Researcher: The target is the acetyltransferase YpeA: MFNIRVMTLDDYEAVMEFMANTPGIALRDADSREATARYLQRNPGMSFVAEVDDVLVGCVMSGHDGRRGYLQHLLVLPAYRRRGIAQGLVECCLAVLEQQGIVKCHLDVFKTNEAAARYWRRQGWQLREDIDRYSFIRSGGGNA

The starting minibinder is: SESEREMRRFLGQINALFVRYLLTEPSSETAEEFDKIRSAYKRFKRGVEAGEAEFLKEPGKRLINKAKRLVLKAIYERFKRELREEEQ

Structure prediction before any mutation:
Amino acid sequence: MFNIRVMTLDDYEAVMEFMANTPGIALRDADSREATARYLQRNPGMSFVAEVDDVLVGCVMSGHDGRRGYLQHLLVLPAYRRRGIAQGLVECCLAVLEQQGIVKCHLDVFKTNEAAARYWRRQGWQLREDIDRYSFIRSGGGNA
Amino acid sequence: SESEREMRRFLGQINALFVRYLLTEPSSETAEEFDKIRSAYKRFKRGVEAGEAEFLKEPGKRLINKAKRLVLKAIYERFKRELREEEQ
């Protein structure tokens, strides 16, 4: 029913439409077309889109730092949820990481997003309660 | 080539419009029009993949405009449904 393929920069506009219309997602400077191109080039073959009848209905982006994987921007159109699309997209990312010898992958969920937290727990992901995450912002911009 | 890069940008724009259309949760009223535009998109995409980008600029612009009109129709119909629901 659905097909998953590697994301390319040609998918950028459609992916941005998903993000712009998903509650709880804040678009950052790192989501510009140029920054996305750099991300995809640095992490080749690690980001995916799902299609139904040649229409993009889901996406995921992932990368790694040589030690751990990171997922972000997992999105599926509401009308296409509960069909295994999100699970398929995530499995594609985890499979590529495993092929490279990377067996642990991280993602972030806002504490106010209980639905996402339930989803990830149901998928077997574990909440890390033993660390604090600190960020440094050199530019001083609020949208970094 | 420059034409190929431009037409791939057109493909991305049309895909974004399809996403926006589907996010309106459209009724069956626009479904046939959507299917026709999607079929035309498939043909346009095949032309780009076949190396015909230099001949596709005007057809691509027309297709983008059709997709935009479809989105406008879907937004309008969505808004009308919301108004009717509030009146009940």

Modeller: Every structure and binding outcome here comes from prediction, not measurement.

Researcher: Would E4V with L23S make the binder better?

Modeller: Probably, yes; predicted binding improves, and this becomes the parent sequence. Both sit in helix 1, where position 4 has no lasting target contact either way. S23 keeps leucine's contact with target N21 but gives up target L77. The contacts don't explain the gain.

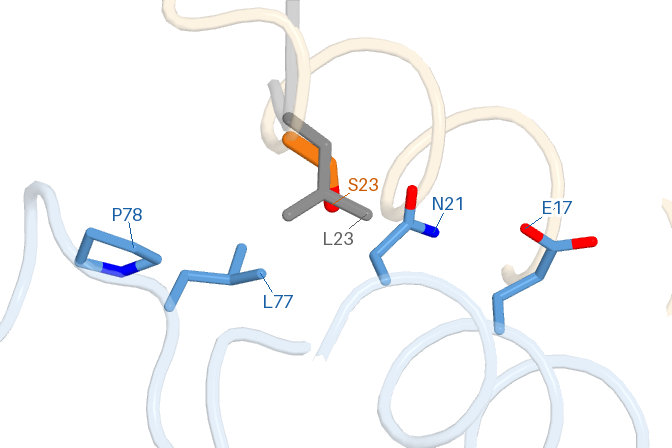
L23S near target N21 and L77, with the old side chain gray, the new one orange and target residues blue. Only one of the repeated predictions is pictured each time, with dashes for its possible hydrogen bonds; a bond that most other predictions lack is treated as absent in the text.

Researcher: Suppose someone swaps in V19I. Is that an upgrade?

Modeller: No, the prediction is more of a wash, so V19 stays. This helix 1 valine rests against target E17, F18 and L56. Isoleucine also reaches target A14, without evident benefit.

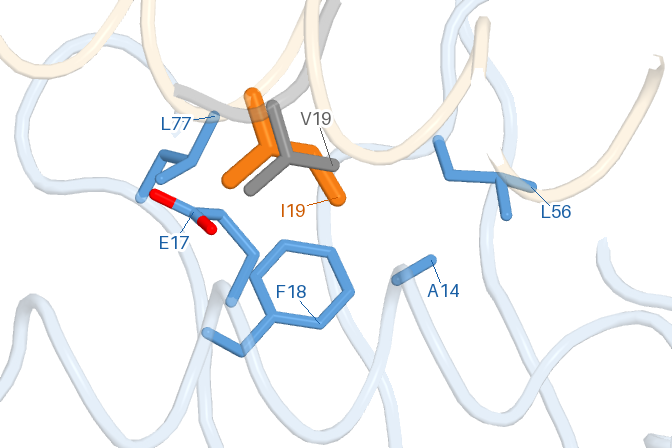
V19I beside target A14, E17, F18 and L56.

Researcher: Might the R9V, F18I variant bind more poorly?

Modeller: Yes, far poorer binding is expected. In helix 1, V9 loses arginine's salt bridge to target E13, while I18 still meets target V55. Helix 2 loses packing against target D53, D54 and V55, suggesting the binder shifts, though neither change can be singled out.

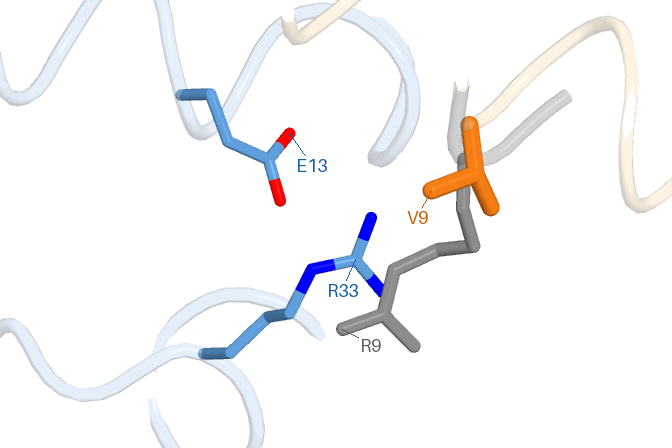
R9V near target E13 and R33.

Researcher: Would E25F with F34W improve the binder?

Modeller: Probably not; predicted binding looks unchanged. Loop residue 25 and helix 2 residue 34 go from grazing target P78 and V55, respectively, to lying against them. Binder R38 stops packing against target D53, perhaps offsetting that.

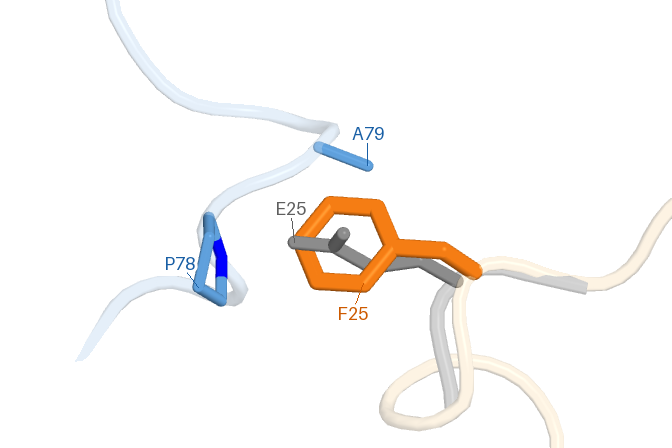
E25F beside target P78 and A79.

Researcher: Suppose V19L and R38I go in. Is that an upgrade?

Modeller: No, a large predicted downgrade, with no reliable placement on the target. Leucine may fit valine's site badly, and isoleucine cannot form R38's salt bridge from helix 2 to target D53. Either could be responsible.

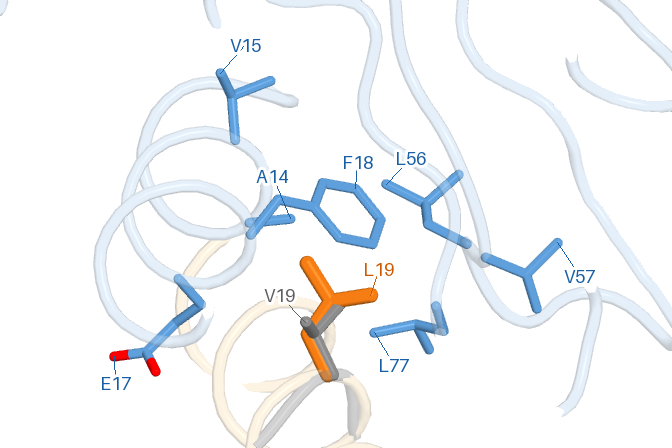
V19L, overlaid on the parent sequence's pose, among target E17, F18 and L56.

Researcher: Might N15G with F34R weaken binding?

Modeller: Yes, much weaker binding is expected, and no convincing complex emerges. Binder N15 only brushes target A14, D54 and L56, as binder F34 does target V55. Glycine may destabilize helix 1, or arginine may bring charge to a nonpolar spot.

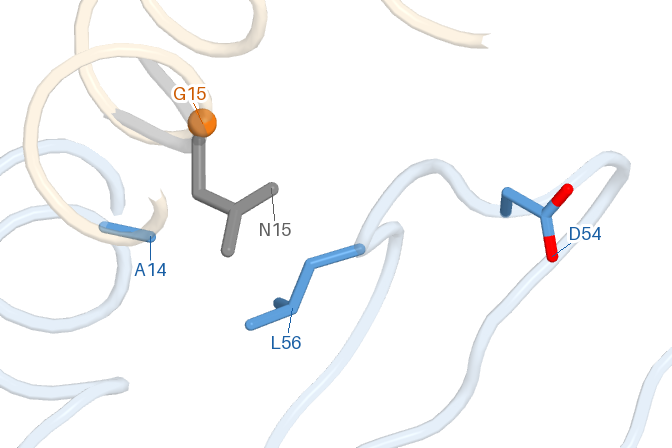
N15G near target A14, D54 and L56.

Researcher: Would R20K with R38K make the binder better?

Modeller: Probably not; it looks unchanged in the prediction. K20, in helix 1, still touches target E17 but lacks the salt bridge. K38 trades its salt bridge with target D53 for a hydrogen bond to that residue's backbone. Binder V19 gains contact with target L77, and binder S23 hydrogen-bonds to target N21, possibly compensating.

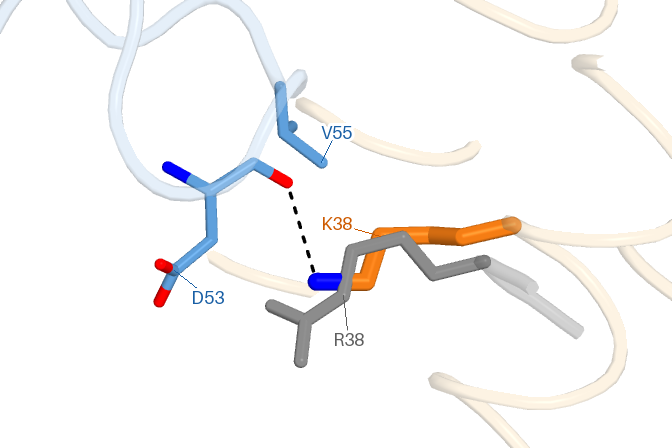
R38K beside target D53 and V55.

Researcher: Suppose someone swaps in L22V and F34W. Is that an upgrade?

Modeller: No, a predicted downgrade. L22, in helix 1, spans target V55, L77 and Y80; the shorter valine misses V55. Binder W34 meets that residue, but binder R38 loses its packing there and on target D53. Since F34W is tolerated alongside E25F, L22V is the likelier cause, though it isn't isolated.

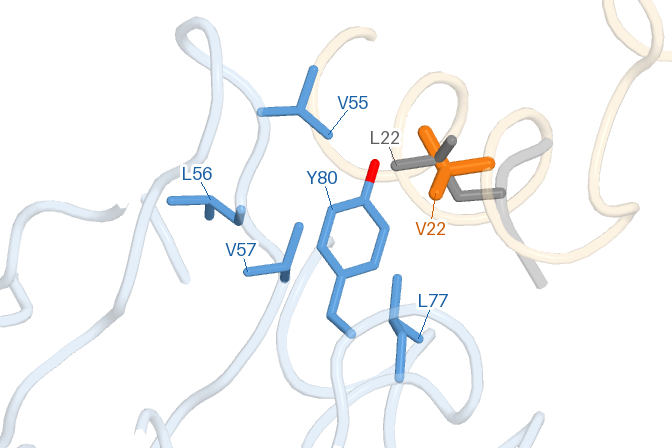
L22V among target V55, L77 and Y80.

Researcher: Might the V19F variant bind more poorly?

Modeller: Yes, far poorer binding is expected. The ring keeps target E17 and F18 but leaves target L56 for N21 and L77, while binder S23 loses target N21. With isoleucine tolerated, this site seems to suit compact, beta-branched side chains.

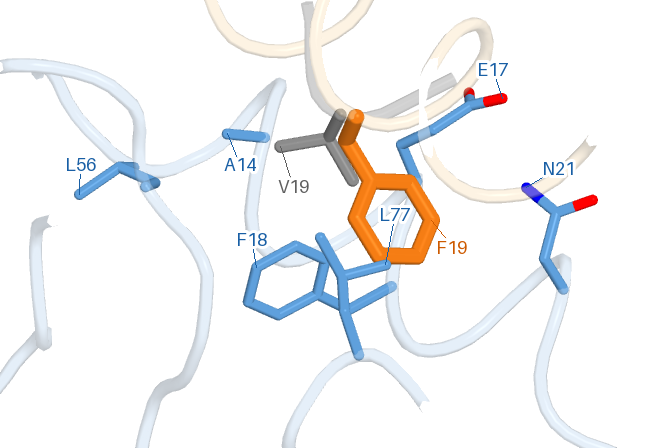
V19F among target E17, F18, N21, L56 and L77.

Researcher: Would G12N with V19R improve things?

Modeller: Probably not; the prediction is far worse, with no dependable bound arrangement. G12, in helix 1, skims target D10 and E13, so asparagine may crowd them. Arginine puts a long, charged chain in valine's largely nonpolar site. Their effects can't be separated.

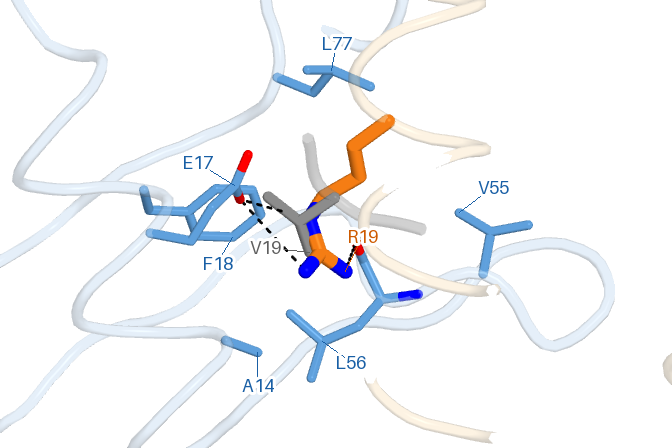
V19R near target E17, F18 and L56.

Researcher: Suppose A16H goes in. Is that an upgrade for binding?

Modeller: No, a steep computed downgrade. Alanine in helix 1 sits against target E13. Histidine adds target A14 and E17, hydrogen-bonding to the latter, but binder R8 and R9 come away from target D10 and R33. Its bulk probably disturbs how the helix sits.

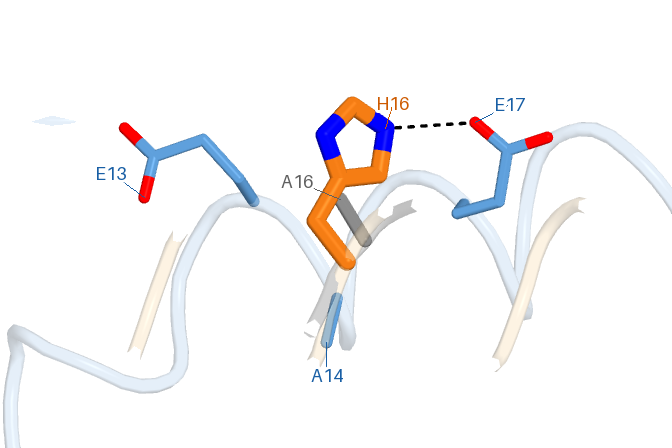
A16H beside target E13, A14 and E17.

Researcher: Might G12K bind the target more poorly?

Modeller: Yes, much poorer binding is predicted. Where glycine makes only slight contact, lysine forms a salt bridge with target D10 but approaches the positive target R33. Binder R8 and R9 again lose their packing, although binder E25 settles against target P78. There may be little room for a side chain at 12.

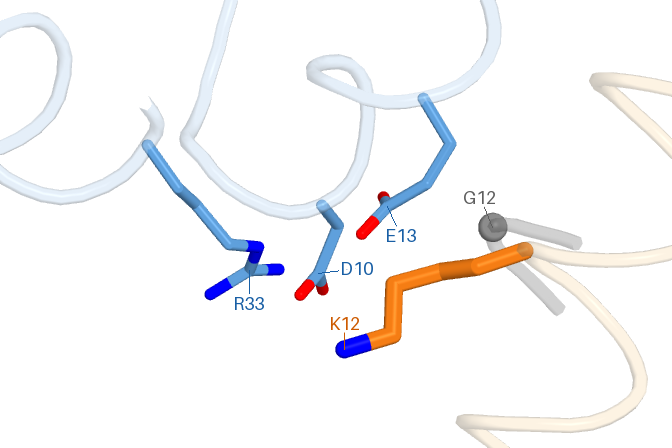
G12K near target D10, E13 and R33.

Researcher: Would R20K alone make the binder better?

Modeller: Probably not; modelled binding is about the same. Lysine stays against target E17 without arginine's salt bridge, so that bridge appears dispensable.

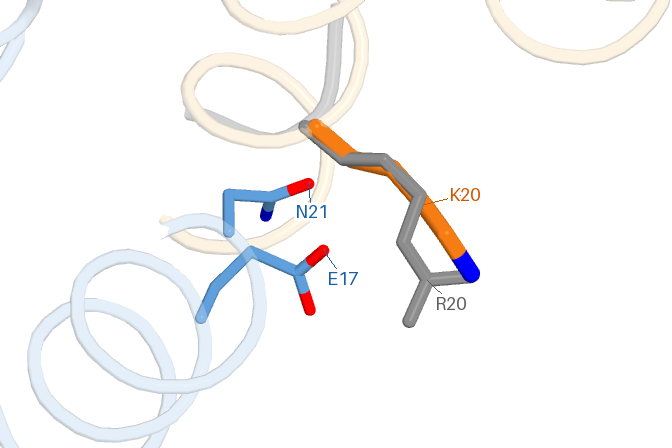
R20K beside target E17 and N21.

Researcher: Suppose someone swaps in R9E. Is that an upgrade?

Modeller: No, a predicted wash. Glutamate makes no lasting contact, losing both the salt bridge to target E13 and arginine's like-charge approach to target R33, which may cancel out. Binder R8 also leaves target D10. Such losses alone therefore seem unlikely to explain the large drops in earlier rounds.

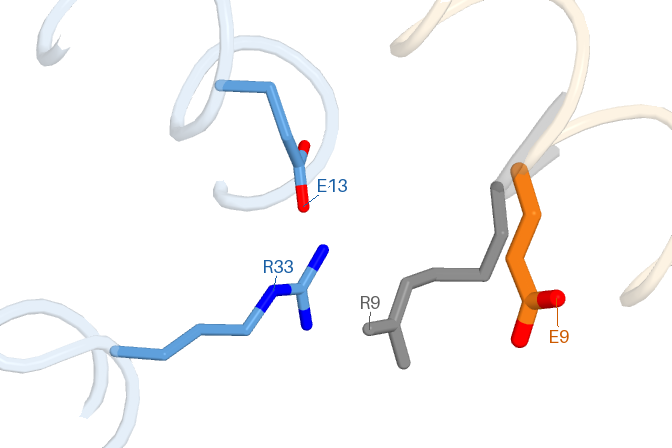
R9E near target E13 and R33.

Researcher: Might E25D with R38E bind more poorly?

Modeller: Yes, poorer binding is expected. D25 loses a faint contact with target P78. E38 keeps target V55 but loses target D53, and binder K42's salt bridge to target D54 also goes. An acid facing this acidic loop is a plausible cause, though E25D may contribute.

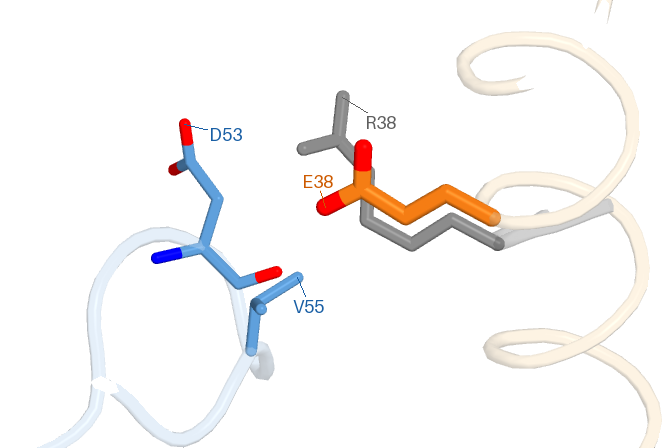
R38E beside target D53 and V55.

Researcher: Would N15Q make the binder better?

Modeller: Probably, yes; predicted binding improves, and the change joins the parent sequence. Asparagine hardly reaches target A14, D54 and L56. Glutamine, a methylene longer, hydrogen-bonds to the backbone of target D54 and L56 and nestles against L56. The extra reach apparently lets the same amide group find partners.

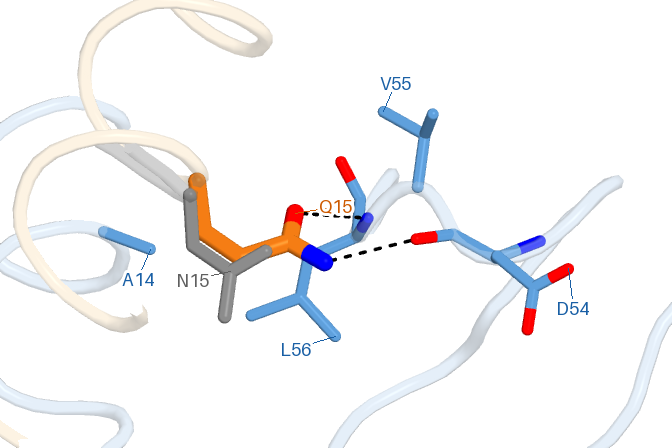
N15Q among target A14, D54, V55 and L56.

Researcher: Which design is best overall?

Modeller: The one carrying E4V, N15Q and L23S, predicted to bind far better than the start, with a confidently modelled interface: SESVREMRRFLGQIQALFVRYLSTEPSSETAEEFDKIRSAYKRFKRGVEAGEAEFLKEPGKRLINKAKRLVLKAIYERFKRELREEEQ

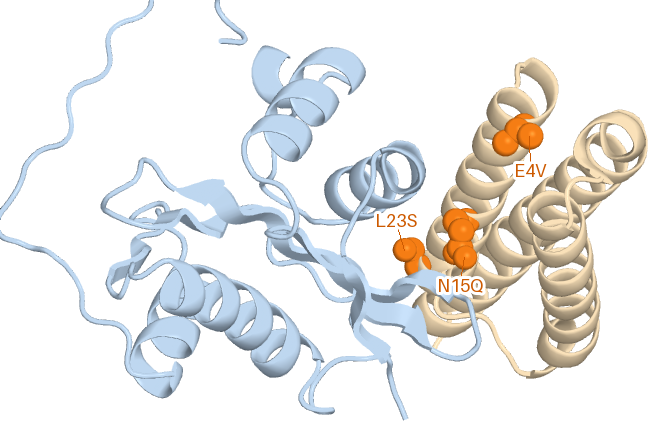
The final complex, with the target pale blue, the binder pale orange and the side chains from E4V, N15Q and L23S as orange spheres.

Researcher: What does this target want from a binder?

Modeller: The predictions favor a closely seated helix 1, with glutamine at 15 reaching the backbone of target D54 and L56, valine or isoleucine at 19 against target E17 and F18, and small residues at 12 and 16. The best design also has binder F18 on target V55, L22 on target L77 and Y80, and S23 on target N21, though the evidence for each comes from paired changes. On helix 2, positive side chains at 38 and 42 appear to suit target D53 and D54. The salt bridges from binder positions 9 and 20 seem to matter less.

The predictions argue against bulk at 12 or 16 and an aromatic ring at 19, even when these add contacts. Less certainly, they disfavor glycine at 15, leucine or arginine at 19, and losing the positive charge at 38.